Biochemist: Which surface of the target, an ABC transporter permease from Bacillota, does this 64-residue minibinder cover?

The target sequence is: MAIQHSWAYTHTSFDAEKFLKATRNEFQLVSQRPHQSKKNPEEKGVSVILLIAHDDNDYGMDKNGNKRENNVLNTFDVTILNGETSIPFRKGEKVSLGNYLPEKSYVIGFDLILRFDSIRKAGDAK

The starting binder is: GRVRVTKSGVDPDDEEEIAREILSEALDLLNIDLEELVEDGYEVRFYQEEDDDGYLTLTPEIEN

Backbone model:
Amino acid sequence: MAIQHSWAYTHTSFDAEKFLKATRNEFQLVSQRPHQSKKNPEEKGVSVILLIAHDDNDYGMDKNGNKRENNVLNTFDVTILNGETSIPFRKGEKVSLGNYLPEKSYVIGFDLILRFDSIRKAGDAK
Amino acid sequence: GRVRVTKSGVDPDDEEEIAREILSEALDLLNIDLEELVEDGYEVRFYQEEDDDGYLTLTPEIEN
């Protein structure tokens, strides 16, 4: 017995805790730009591009027996939803992300829109 | 839906790369980016089917 249209009842989510552990929650800031939601204009933030400096995860072998590359030196976008449209950090500074906001984030196939409540200078964190 | 891009015969090891490429193609056909997709009220579905030989057919579908 199978449920048809199972896509209506299944959801892929981003495991932020696992990702932040694998990357040691330490990234280099590449750039920033103001963010303002069209849907919720009072929701202001900053969009940042981050460079992954660490990746402690092992992604195994591909079908040809080659070791899969990890994410070191890959970049990704996140939005910081803390009400500010800029952050007080310069390009190249090491930063860490605060709490992941799953209710404001999206997974679309393999594409991610990731939103966090804060960003801080690495080393200032708990 | 309004825009749909389908790719068949996809090797599972290439799924992520191909899926990203065809979603990007669908977004380009609508002249929007990923943020506009989630902000402007579009509905998105990403269909995946597997044939008897283990190859995938991937279809992002976007409508407004």

Structural biologist: It covers several strands and their neighbouring loops. The binder's first helix gathers around target F110, while its second lies on a hydrophobic patch of target Y106, I108 and I113. At the edges, acidic binder residues pair with target K38, K63 and R68. Every structure here, and every gain, loss or lack of change, is computed rather than measured.

Biochemist: The first mutant changes the binder's R to N at position 20 and L to F at position 34. What happens?

Structural biologist: R20 hydrogen-bonds to the backbone of target F110 and rests against F110 and D111; L34 touches target I108, D111 and I113. Predicted affinity is much lower, and no reliable bound structure emerges. Asparagine may be too short for that hydrogen bond, or phenylalanine too bulky. The starting design remains the parent sequence.

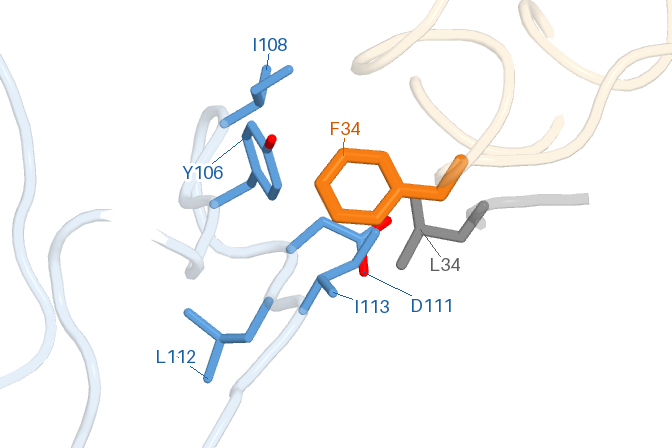
L to F at position 34, with the old side chain gray, the new one orange, and target Y106, I108, D111, L112 and I113 blue. Dashes in these pictures mark polar contacts in a single prediction; some don't hold up in repeat predictions, and the text doesn't count them.

Biochemist: What about D to W at position 11 with E to I at position 16?

Structural biologist: D11 forms a salt bridge with target K63, and E16 lies against target F110. The pair is expected to hurt badly. The binder's placement becomes uncertain, but tryptophan cannot keep a salt bridge, which may contribute.

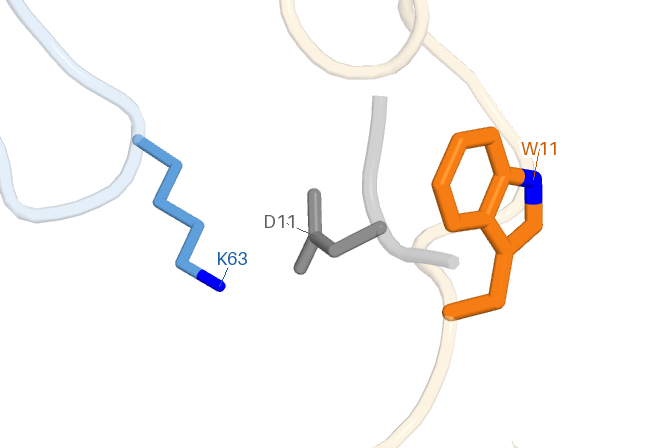
D to W at position 11, beside target K63.

Biochemist: And D to L at position 11 with A to Q at position 19?

Structural biologist: D11 pairs with target K63, and the small A19 touches target F110. By the model, this mutant is far less likely to bind. It has no dependable pose; I suspect the lost charge, crowding of the target's ring by glutamine, or both.

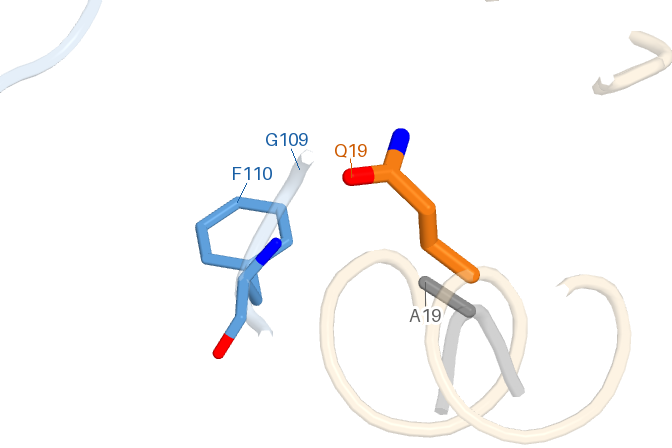
A to Q at position 19, near target G109 and F110.

Biochemist: How about E to D at position 36 and D to F at position 40?

Structural biologist: Both sit in the second helix, where E36 bridges to target K38 and D40 makes no lasting contact. Predicted affinity is much higher. D36 keeps the bridge and also packs against that lysine, while F40 lies on target K38 and K39. Binder D33 gains a bridge to K38 too, and target I108 trades its contact with binder L23 for one with F46. The new ring plausibly suits the lysines' hydrocarbon stems, though neither swap can claim the credit alone. Both enter the parent sequence.

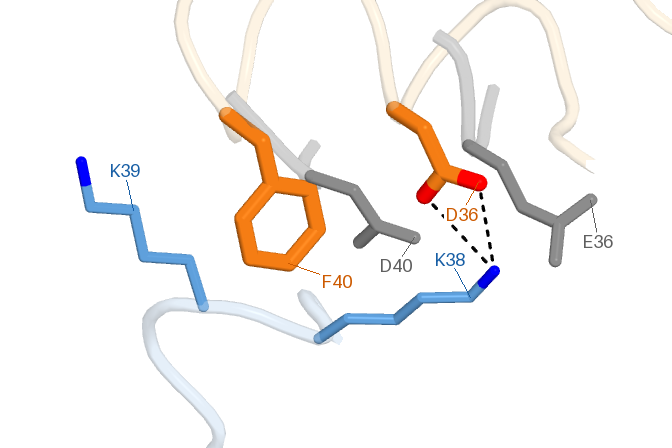
D to F at position 40 and E to D at position 36, with target K38 and K39.

Biochemist: From there, what do E to Y at position 15 and R to L at position 45 do?

Structural biologist: E15 touches target F110, and R45, on the second strand, touches target W7. Together the swaps are expected to hurt a great deal. Both new residues keep those partners, although binder E39 stops packing against target K39. The contacts don't explain so large a drop.

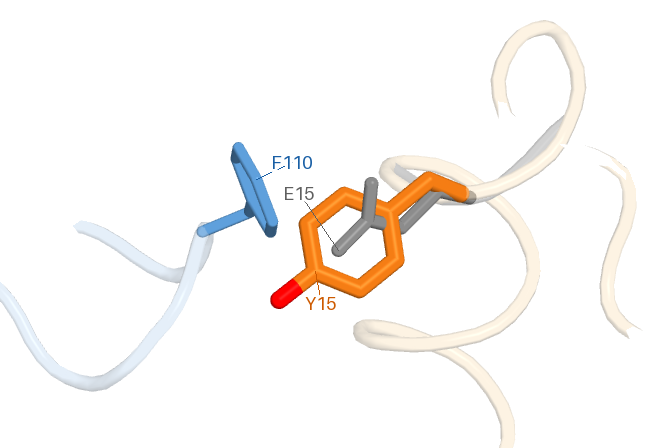
E to Y at position 15, beside target F110.

Biochemist: Suppose we take D to E at position 13 and E to D at position 16.

Structural biologist: D13 sits against target D62, bridges to R68 and hydrogen-bonds to the K63 backbone; E16 meets target F110. Predicted affinity is lower. The bridge and ring contact survive, but positions 13 and 20 both lose their hydrogen bonds to the target backbone. Since charge is unchanged, side-chain length probably matters.

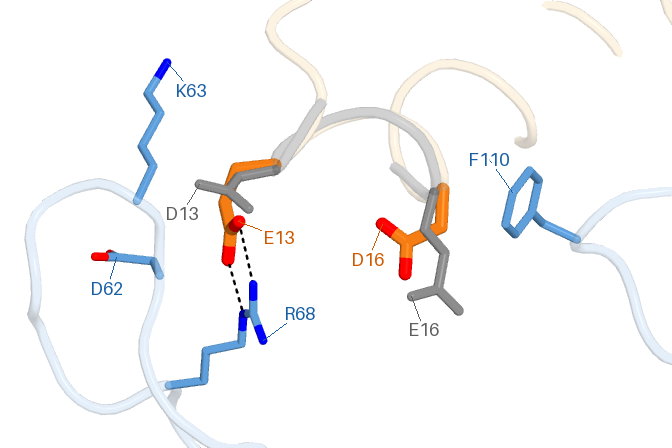
D to E at position 13 and E to D at position 16, with target D62, K63, R68 and F110.

Biochemist: What of L to M at position 34 with V to F at position 38?

Structural biologist: L34 covers target I108, D111 and I113, and V38 meets target Y106 and I113. The model makes binding much less likely and cannot settle on a placement. Both replacements are hydrophobic, so this patch may demand a particular shape as well.

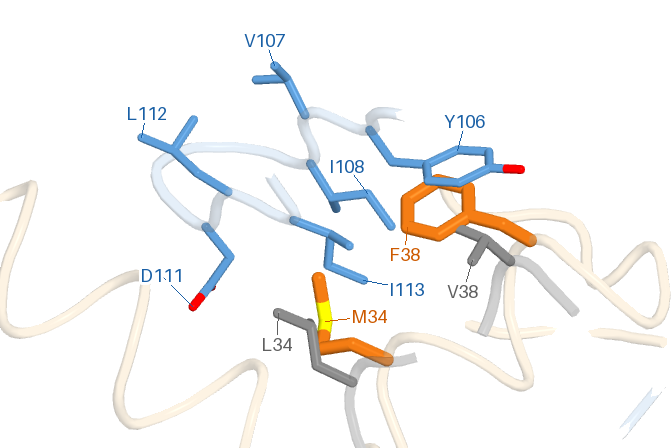
L to M at position 34 and V to F at position 38, near target Y106, I108, D111 and I113.

Biochemist: And V to W at position 38 with E to Q at position 39?

Structural biologist: V38 sits on that same patch. E39 hydrogen-bonds to target S37 and the backbone of K38 and K39, despite lying near the negative target E43. Predicted affinity is far lower, with no trustworthy complex to inspect. Tryptophan may not fit, and glutamine may accept those hydrogen bonds less well.

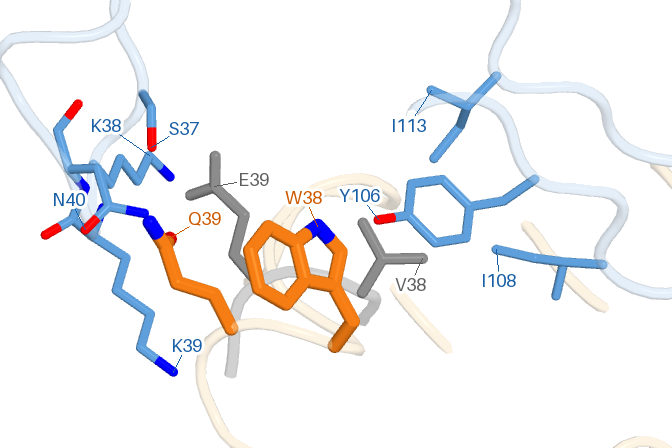
E to Q at position 39 and V to W at position 38, laid onto the parent sequence's pose near target S37, K38, K39, Y106 and I113.

Biochemist: How does E to N at position 16 fare with E to H at position 35?

Structural biologist: E16 rests on target F110; E35 lies near target E43 and bridges to R115. This mutant is much less likely to bind, by the model. Its new contacts are uncertain, but a mostly neutral histidine would be a poorer partner for arginine.

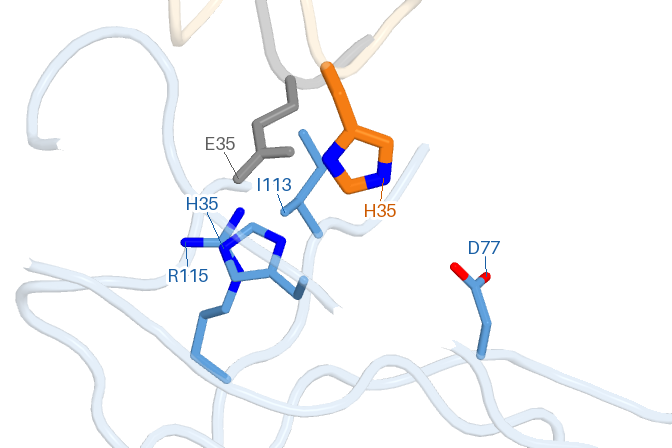
E to H at position 35, among target H35, D77, I113 and R115.

Biochemist: What about D to A at position 33 and R to T at position 45?

Structural biologist: D33, in a loop, pairs with target K38, and R45 leans on target W7. These swaps are expected to hurt severely, and the binder finds no clear position. Alanine cannot form the bridge, and threonine may fall short of the tryptophan.

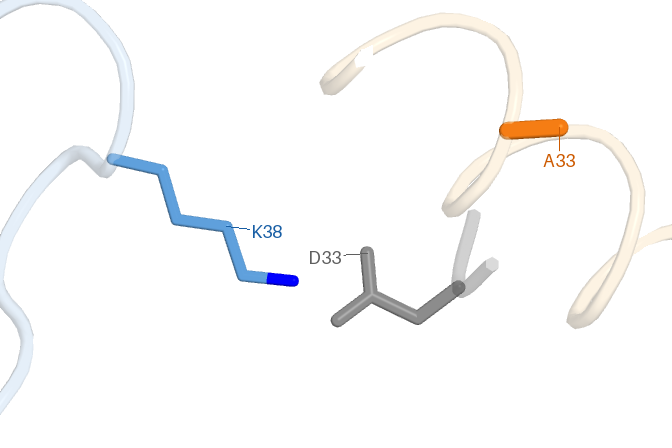
D to A at position 33, laid onto the parent sequence's pose beside target K38.

Biochemist: And S to K at position 8 with A to T at position 19?

Structural biologist: S8, on the first strand, has no stable partner, while A19 touches target F110. The combination is expected to help. T19 still meets the ring, and K8 makes no steady contact. Threonine may fill the space better, or lysine may act through overall charge or folding; the contacts don't decide it. The parent sequence takes both.

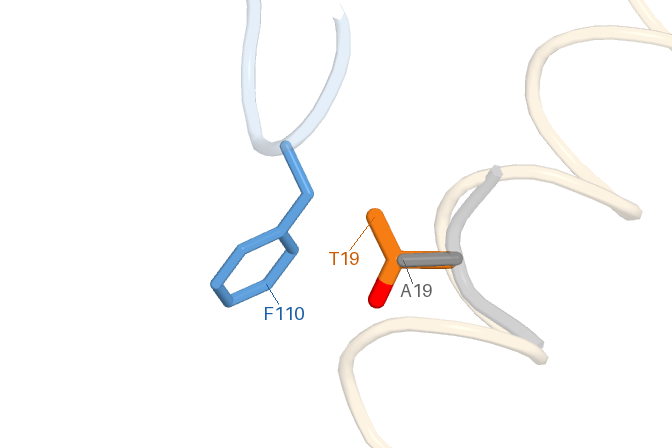
A to T at position 19, beside target F110.

Biochemist: What follows from E to K at position 16 and L to Y at position 37?

Structural biologist: E16 contacts target F110, and L37 contacts target I108. Predicted affinity is much lower, and the bound arrangement is unresolved. Reversing the charge could disturb the first helix's fit, or tyrosine could be too large for leucine's place.

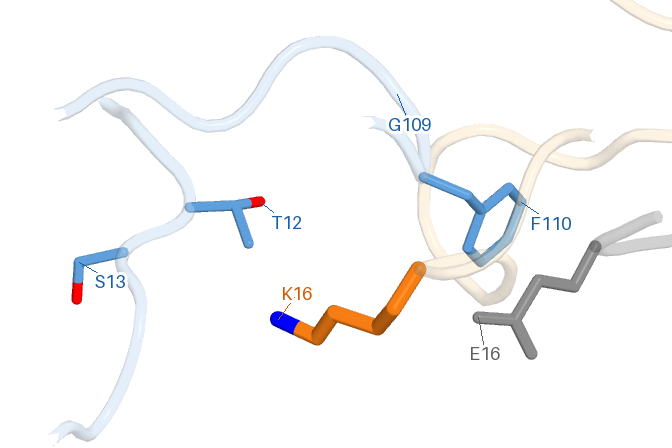
E to K at position 16, laid onto the parent sequence's pose near target T12, S13, G109 and F110.

Biochemist: How about I to M at position 18 with F to D at position 40?

Structural biologist: I18 has no regular target contact; F40 lies across target K38 and K39. By the model, binding becomes far less likely. D40 only grazes K38, and binder D13 loses its bonds to target K63 and R68. That supports a role for the ring, although methionine might also unsettle the first helix.

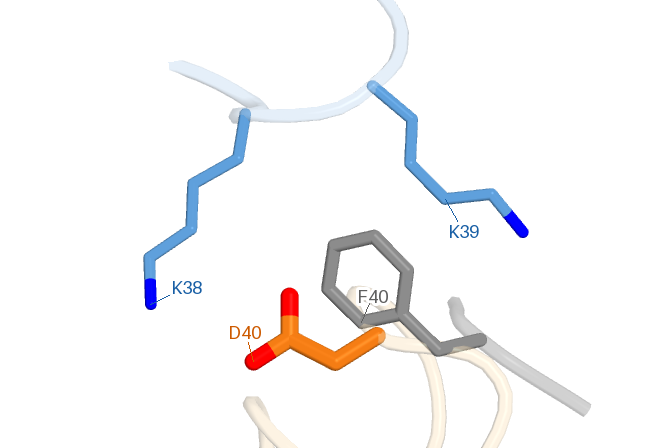
F to D at position 40, with target K38 and K39.

Biochemist: And E to F at position 35 with E to D at position 39?

Structural biologist: E35 bridges to target R115, and E39 hydrogen-bonds along the target loop from S37 to K39. This mutant's predicted affinity is lower. F35 touches target I113 but gives up the bridge, D39 holds only target K39, and binder D33 loses its bridge to target K38. The added hydrophobic contact apparently doesn't repay the polar losses.

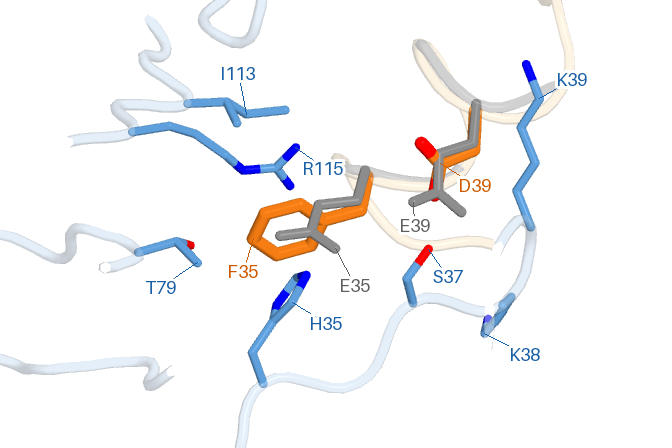
E to D at position 39 and E to F at position 35, near target S37, K38, K39, I113 and R115.

Biochemist: What happens with L to K at position 34 and F to D at position 40?

Structural biologist: L34 sits on target I108, D111 and I113, and F40 on target K38 and K39. The swaps are expected to hurt greatly, leaving no convincing complex. Each offers an opposite charge to a target neighbour, but that seemingly cannot replace nonpolar packing.

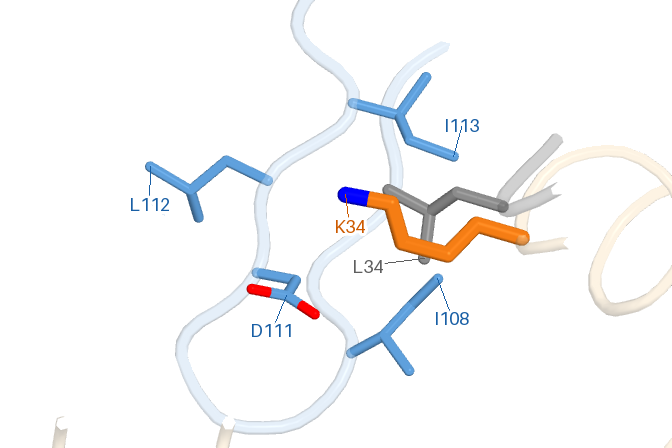
L to K at position 34, among target I108, D111, L112 and I113.

Biochemist: What about E to W at position 16 and F to E at position 40?

Structural biologist: E16 borders target F110, and F40 covers the two target lysines. Predicted affinity is far lower. The pose is too uncertain to read, but the result fits position 40 preferring a ring to an acid. Tryptophan could also crowd the first helix's contact.

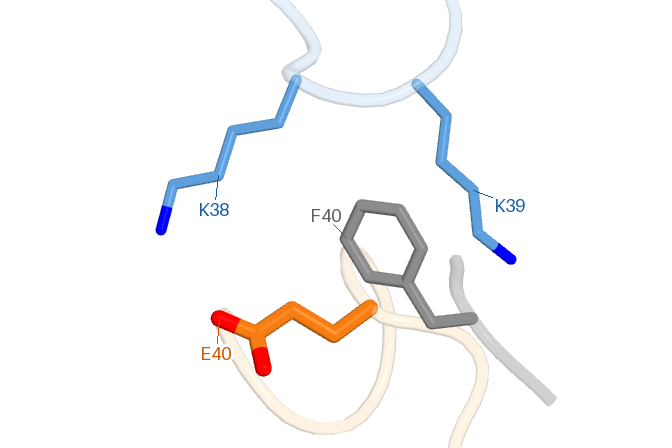
F to E at position 40, beside target K38 and K39.

Biochemist: And E to Q at position 15 with L to M at position 37?

Structural biologist: E15 touches target F110, and L37 touches target I108. The model finds this mutant less likely to bind. Both contacts persist, while binder D33 loses its bridge to target K38. That may contribute, though the link to either swap is unclear.

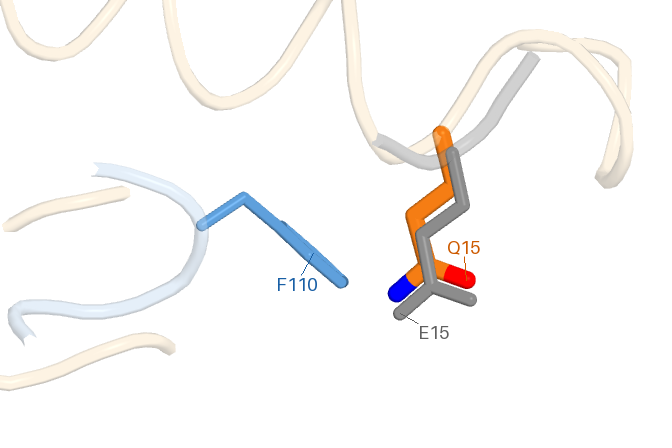
E to Q at position 15, beside target F110.

Biochemist: How do L to R at position 23 and E to Q at position 35 fare?

Structural biologist: L23 rests against target D111, and E35 pairs with target R115. They are expected to hurt substantially, and no placement is reliable. Glutamine lacks the charge for the bridge, and arginine may fit poorly so near the hydrophobic patch.

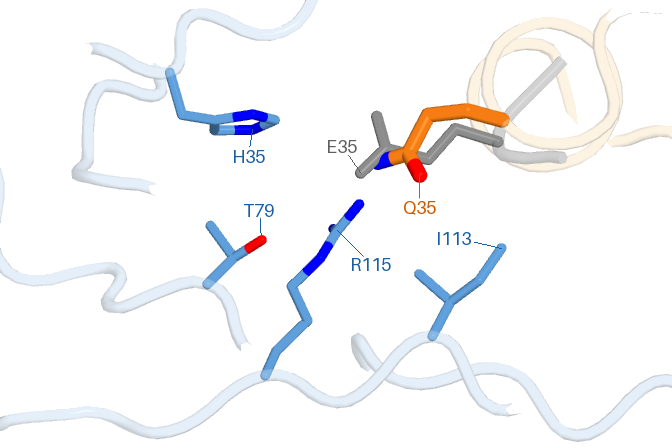
E to Q at position 35, among target H35, T79, I113 and R115.

Biochemist: Which design comes out best overall?

Structural biologist: The one carrying S to K at position 8, A to T at position 19, E to D at position 36 and D to F at position 40. Its predicted affinity is much higher than the starting design's, and its interface is modelled with confidence.

Its sequence is: GRVRVTKKGVDPDDEEEITREILSEALDLLNIDLEDLVEFGYEVRFYQEEDDDGYLTLTPEIEN

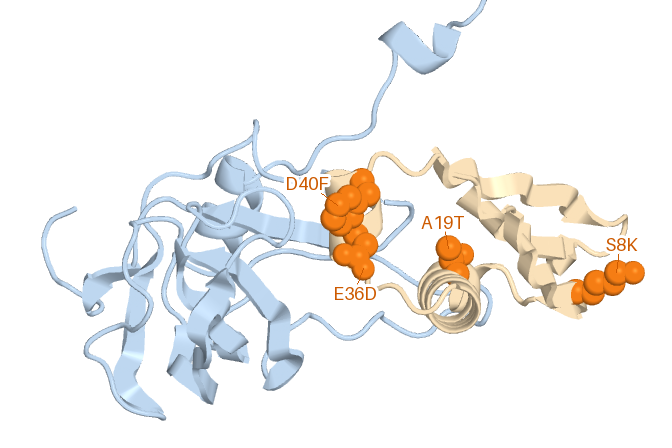
The whole final complex, with the target pale blue, the binder pale orange and side chains that differ from the start as orange spheres.

Biochemist: So what does this target want from a binder?

Structural biologist: The predictions favor moderately sized aliphatic residues, binder L34, L37 and V38, on target Y106, I108 and I113. Around target F110 they favor binder E15, E16, a small residue such as T19, and R20 reaching the backbone. At the target's S37 to K39 loop, they favor the binder's aromatic F40 together with D36, D33 and the longer acid E39. Binder D11, D13 and E35 supply negative partners for target K63, R68 and R115.

They disfavor extra bulk or charge on the hydrophobic patch, an acid at position 40, and removing or resizing the acids at positions 11, 13, 33, 35 and 39. Because the swaps all come in pairs, each preference at a single position remains an inference.